User: My target is 3-hydroxyacyl-ACP dehydratase from Actinomycetes, an enzyme of fatty acid synthesis.

Target sequence: MTQVVHDPSAAPGRTEAVASFPVDAGDPVFPGHYPGYPVLPGVYLIEYADRAVRAQPALAAGGPPVRLAAVERCRFLAPVYPGDVVTIALTAEDTEAGLRCTAKAATGRGPAADITLSYRREQAG

My starting 65-residue minibinder: GDYFFYFFPIPLKEGDFEKLRIIKKYLKKNLSDEVYKIVKELQKEFMKENGYSEKLIKKFEKIFQ

In silico complex, binder last:
């Protein structure tokens, strides 16, 4: 994750951010996934989305910790290739139990995934 | 329609399961424990929904314990 850009104009209880993740063409996963057709494992996009969520100032600034409780929705729309840059456009909304986050992953080739993550707030102490 | 690229964008064959041990190593390195647990369950659900044999599902579970 190279950078997180926040939109301060978002409504109260809702945040919007963009994070970027360069896909290292030298990653040793690619010779095995797959020979002759290197493609990023789709589950890396879920990890990128979780990293983008946790980098938000409200969480990074020592607020109550959250636990990733569920992937409510995950659709992989297009392959991601070595050398692509994945952008995660993140919308996070407060819920009674914690957060619900929608992540739209894209590359220079267009949309790559739609992911919805559910987090639960943990009690301090 | 939609593309579903969980672990493998190509359907698994019996022989592909040896490659899963290599991929598991990179997933464990690159995914947090929380994400790893959840994506393991997503892949299992995908296999059930797409008619994978119980033998293949159990083999997946054993590798990704």
């Amino acid at each position: 994750m190279t950078q997180v850009v926040h939109d301060p104009s978002a409504a109260p209880g809702r945040t919007e951010a963009v994070a970027s993740f360069p896909v290292d063409a030298g990653d040793p996963v690619f010779p095995g996934h797959y020979p002759g057709y290197p493609v990023l494992p789709g589950v890396y996009l879920i990890e990128y989305a979780d990293r983008a969520v946790r980098a938000q100032p409200a969480l990074a600034a020592g607020g109550p910790p959250v636990r990733l409780a569920a992937v409510e929705r995950c659709r992989f729309l297009a392959p991601v290739y070595p050398g692509d840059v994945v952008t995660i456009a993140l919308t996070a909304e407060d819920t009674e139990a914690g957060l619900r986050c929608t992540a739209k992953a894209a590359t220079g080739r267009g949309p790559a995934a739609d992911i919805t993550l559910s987090y639960r707030r943990e009690q301090a102490g | 329609g939609d593309y579903f690229f969980y672990f493998f964008p190509i359907p698994l064959k019996e022989g592909d399961f040896e490659k899963l041990r290599i991929i598991k190593k990179y997933l464990k390195k690159n995914l947090s424990d929380e994400v790893y647990k959840i994506v393991k369950e997503l892949q299992k659900e995908f296999m059930k929904e797409n008619g994978y044999s119980e033998k293949l599902i159990k083999k997946f579970e054993k590798i990704f314990q």

What is the site like?

Advisor: It combines helix, strand and loop residues, with hydrophobic side chains lying beside charged ones. All structures and outcomes here are computed predictions, untested by experiment.

User: What does F5I do, in a binder loop?

Advisor: The starting design has no reliable pose, so Phe5 has no contacts to name. The variant is predicted to bind more weakly. It too lacks a dependable pose, leaving the loss unexplained.

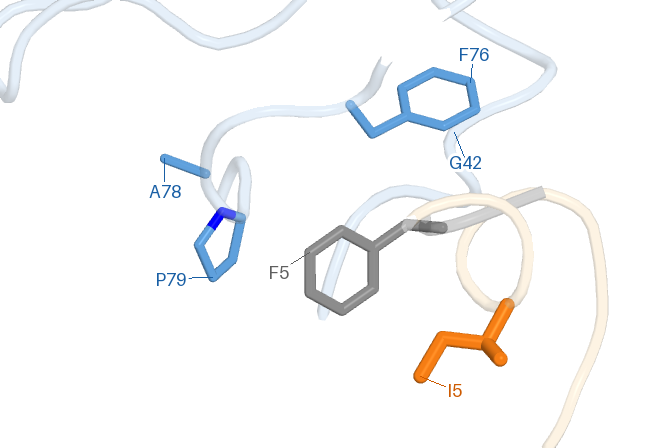
F5I near target Gly42, Phe76, Ala78 and Pro79, with the old side chain gray, the new one orange and target residues blue. Each close-up shows one of several predicted models, with close polar atoms joined by dashes; the description keeps to bonds found in a majority of the models.

User: And V39L, in the binder's second helix?

Advisor: Val39 likewise has no assignable partners. Leucine brings a predicted loss, and with placement still uncertain, contacts cannot say why.

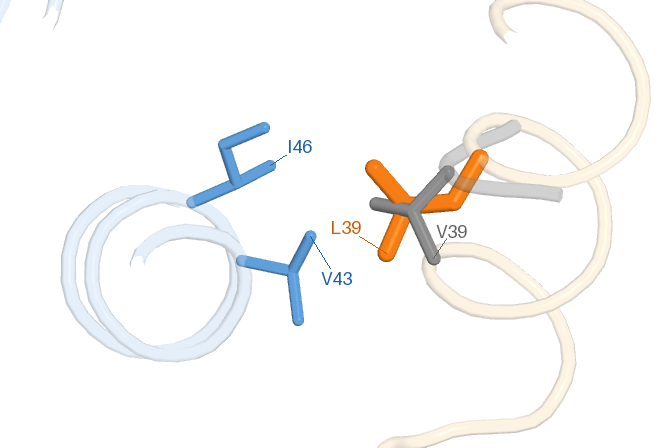
V39L beside target Val43 and Ile46.

User: What about Y6L?

Advisor: What this loop tyrosine touches is unknown. Predicted binding is about the same, and the binder remains unsettled, so the start stays the baseline.

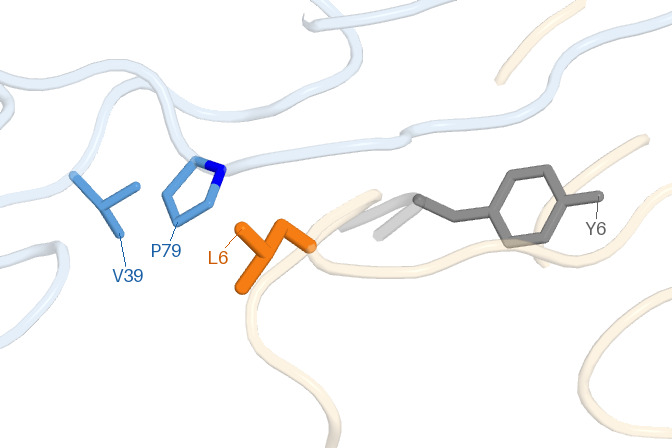
Y6L near target Val39 and Pro79, with the old binder overlaid on the new pose.

User: F4W enlarges a ring in the same loop. What follows?

Advisor: Phe4 has no trustworthy contacts either. The prediction hardly changes, no clear pose emerges, and tryptophan is not kept.

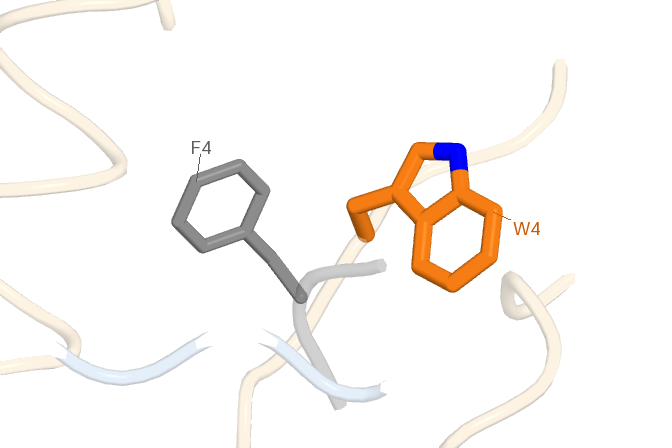
F4W, with the old binder overlaid on the new pose and no target residue close enough to draw.

User: How about Y26Q, in the first helix?

Advisor: Tyr26 cannot be placed against the target. The mutation gives a large predicted gain and becomes the baseline. The binder now has a defined pose, with Gln26 resting on the target's loop residues Pro28 and Val29. A slimmer, flexible side chain may fit there where a bulky ring does not.

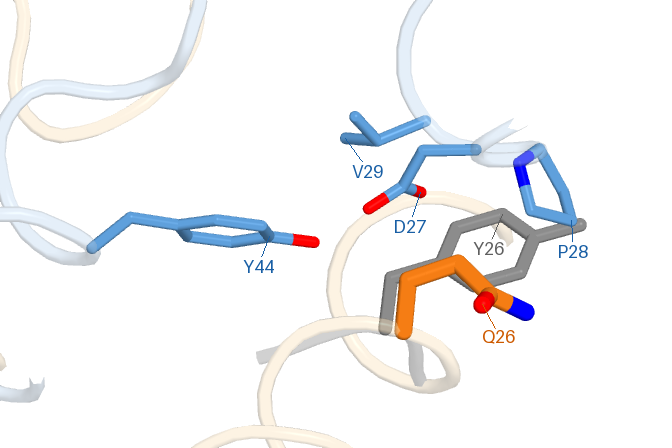
Y26Q with target Asp27, Pro28, Val29 and Tyr44.

User: What happens with L31K?

Advisor: Leu31, in the loop between the binder's helices, lies against target Val43, Tyr44 and Glu47. With lysine, the design is predicted to bind far more weakly. The pose becomes unreliable, perhaps because burying a charge beside valine and tyrosine costs more than the glutamate can repay.

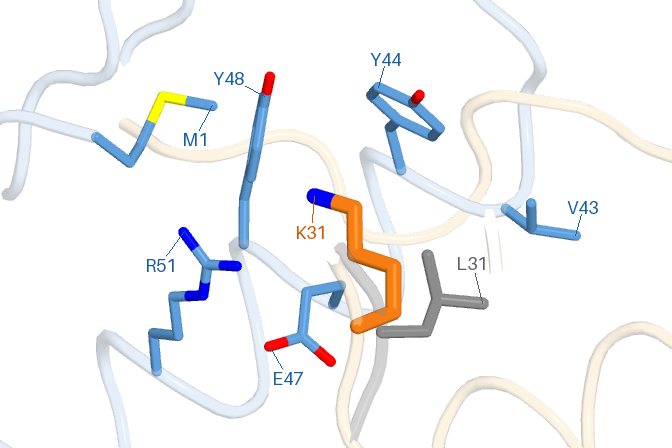
L31K overlaid on the baseline pose, near target residues including Val43, Tyr44, Glu47 and Arg51.

User: And the uncharged L31Q?

Advisor: It replaces the same leucine on target Val43, Tyr44 and Glu47, and the predicted loss is large. No firm pose survives, suggesting that polarity suits this patch poorly even without charge.

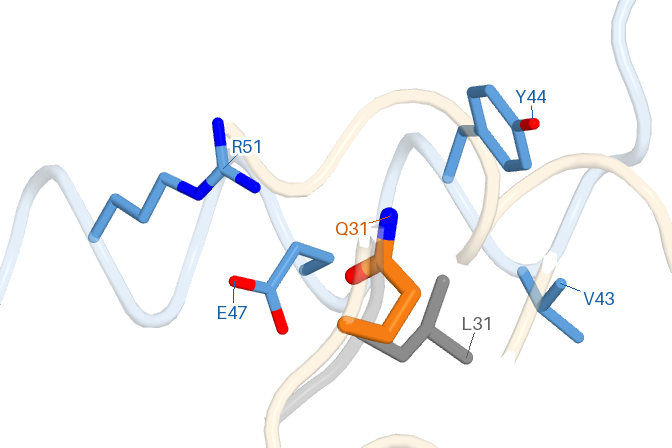
L31Q overlaid on the baseline pose, with target Val43, Tyr44, Glu47 and Arg51.

User: What about L31A?

Advisor: Trimming the leucine that covers those three target residues also causes a large predicted loss. The binder has no dependable placement. Alanine is nonpolar but probably too short to reach across the patch.

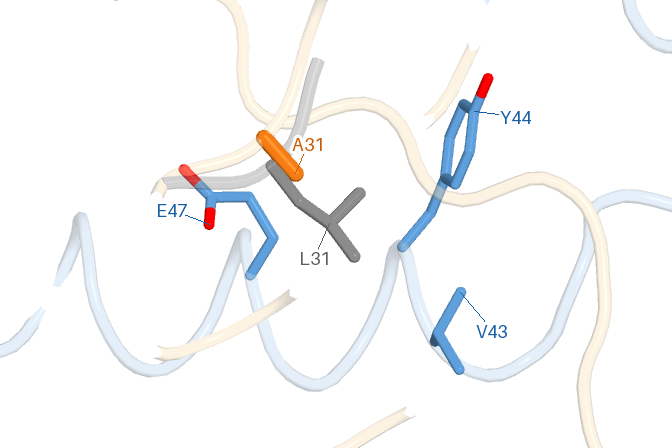
L31A overlaid on the baseline pose, with target Val43, Tyr44 and Glu47.

User: What does S32E do next door?

Advisor: Ser32 hydrogen-bonds through its backbone to target Glu47. This variant is predicted to bind much more weakly. Its pose is uncertain, plausibly because the new carboxylate is repelled by target Glu47 and Asp50.

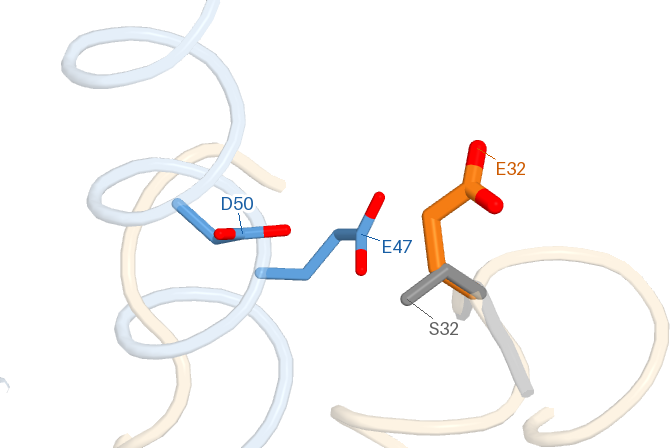
S32E overlaid on the baseline pose, with target Glu47 and Asp50.

User: And L31R?

Advisor: Exchanging the leucine on target Val43, Tyr44 and Glu47 for arginine gives a predicted loss, though milder than the other replacements. Arg31 still touches Tyr44 and Glu47, but misses Val43 and approaches the target's similarly charged Arg51. Binder Leu27 also leaves Val43, and binder Asn30 leaves Tyr44. New contacts, from binder Tyr6 to target Gly42 and binder Ile38 to target Ala69, apparently do not compensate. Together, these variants suggest that the patch needs both leucine's bulk and its hydrophobicity.

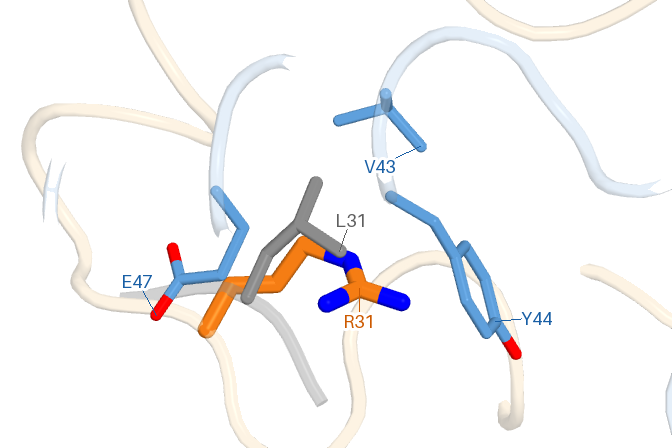
L31R with target Val43, Tyr44 and Glu47.

User: How does F7N fare?

Advisor: Phe7 reaches from its loop to target Val43, Ile46, Cys74 and Phe76, spanning helix and strand. Weaker binding is predicted. Asn7 touches target Pro41 and makes backbone hydrogen bonds to target His33 and Gly42, while binder Leu27 loses Val43. Those polar bonds probably cannot replace a ring filling a hydrophobic cluster.

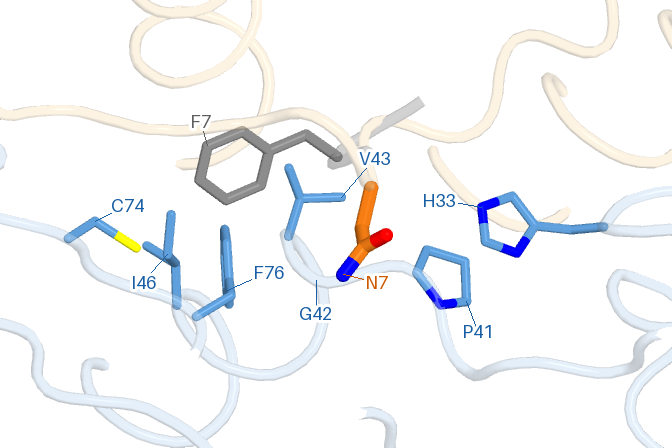
F7N with target His33, Pro41, Gly42, Val43, Ile46, Cys74 and Phe76.

User: What about F4L?

Advisor: In the baseline, Phe4 only grazes target Cys74 and Phe76. The variant is predicted to bind more tightly, so F4L joins Y26Q in the baseline. Leu4 merely brushes Phe76, while binder Ile22 gains target Pro28 and binder Ile38 loses target Val71. The local contacts do not explain the gain, though the binder may be seated differently.

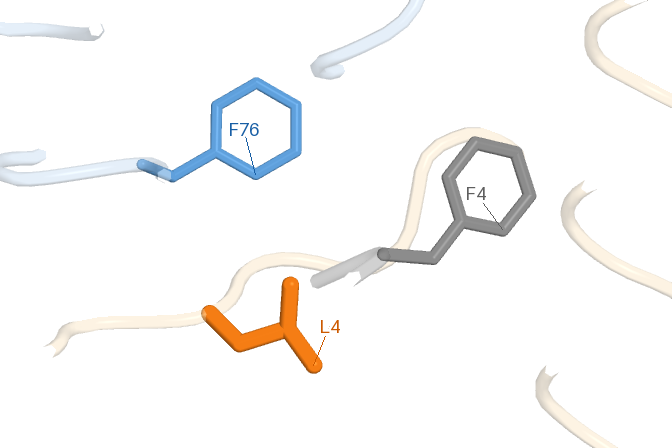
F4L near target Phe76, with the old binder overlaid on the new pose.

User: And P9T?

Advisor: Pro9, a loop residue, rests on target His33. Threonine produces a predicted loss. It holds no consistent contact, binder Phe7 loses target Ile46 and Cys74, and binder Phe8 loses target Val43, although binder Ile38 regains target Val71. Proline's rigidity may keep the neighboring rings in place.

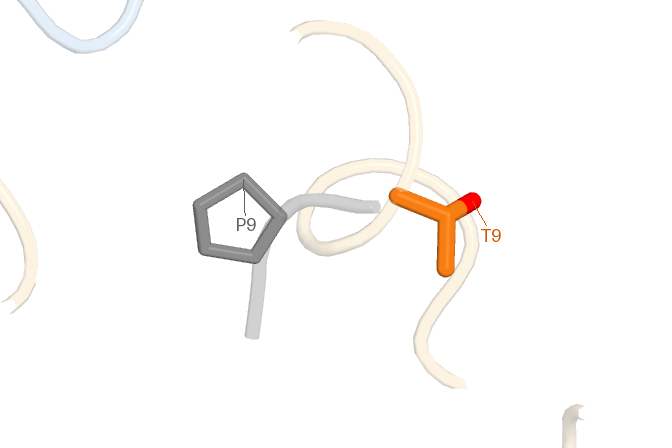
P9T, with the old binder overlaid on the new pose and no target residue within drawing range.

User: What comes of S32G?

Advisor: This removes the side chain of the serine whose backbone bonds to target Glu47. A large predicted loss follows, with no reliable pose. Since glycine and glutamate both fare badly, repulsion cannot be the whole explanation. Serine may help shape the turn that presents this backbone.

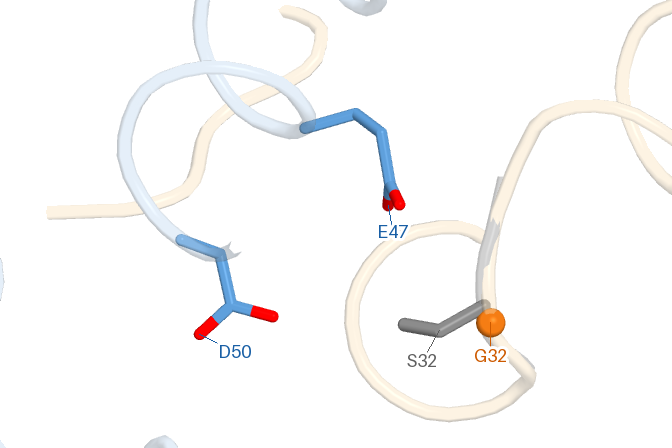
S32G overlaid on the baseline pose, with target Glu47 and Asp50.

User: What about N50K, in the second helix?

Advisor: Binder Asn50 has no persistent target contact. Lysine yields a predicted gain and enters the baseline. It makes no lasting contact either, but binder Tyr3 gains a backbone hydrogen bond to target Tyr34, binder Leu4 meets that same tyrosine, and binder Phe7 bonds backbone to backbone with target Gly42. Binder Gln26 loses a hydrogen bond to target Asp27. The effect seems indirect, and its mechanism is unclear.

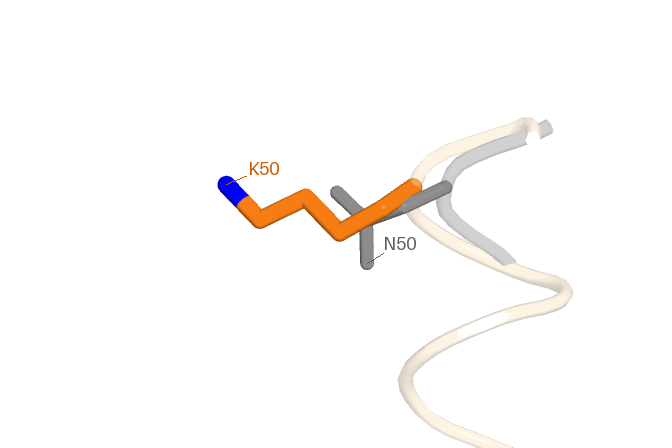
N50K, with no target residue close enough to draw.

User: And Y3P?

Advisor: Tyr3 makes that backbone bond to target Tyr34. With proline, the design is predicted to bind more weakly. Pro3 has no stable partner, binder Leu4 leaves Tyr34, and binder Phe7 loses its bond to target Gly42. Proline lacks an amide hydrogen and restricts the backbone, and either could disturb this loop.

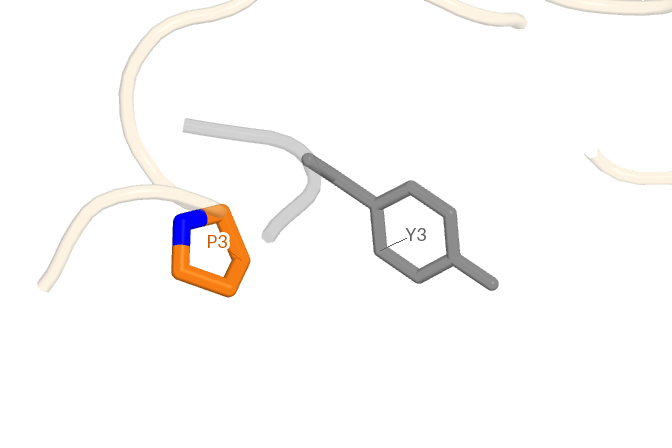
Y3P, with the old binder overlaid on the new pose and no target residue near enough to show.

User: Which design is best overall?

Advisor: The one carrying F4L, Y26Q and N50K. It has a confidently modelled interface and is predicted to bind far more tightly than the start.

Its sequence: GDYLFYFFPIPLKEGDFEKLRIIKKQLKKNLSDEVYKIVKELQKEFMKEKGYSEKLIKKFEKIFQ

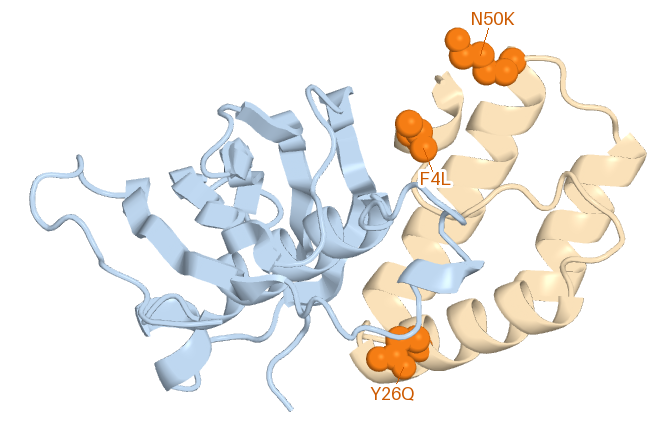
The final complex, with the target pale blue, the binder pale orange and the mutated side chains as orange spheres.

User: What does this target want from a binder?

Advisor: The predictions favor hydrophobic cover over target Val43 and its neighbors. That means an aromatic ring at binder position 7, reaching target Ile46, Cys74 and Phe76, and leucine at 31, with binder Phe8, Leu27 and Val39 also touching Val43. They favor glutamine over tyrosine at 26, against target Pro28 and Val29, along with leucine at 4 and, apparently indirectly, lysine at 50.

Backbone shape seems important too. Binder Ser32 bonds to target Glu47, and the loop containing Pro9 bonds to target Tyr34, Gly42 and Val43. At the charged part of the site, binder Glu34 forms a salt bridge with target Arg54, though no variant tests it.

The predictions argue against polar, charged or tiny side chains at binder position 31, a small polar one at 7, glutamate or glycine at 32, and removing the proline at 9 or adding one at 3.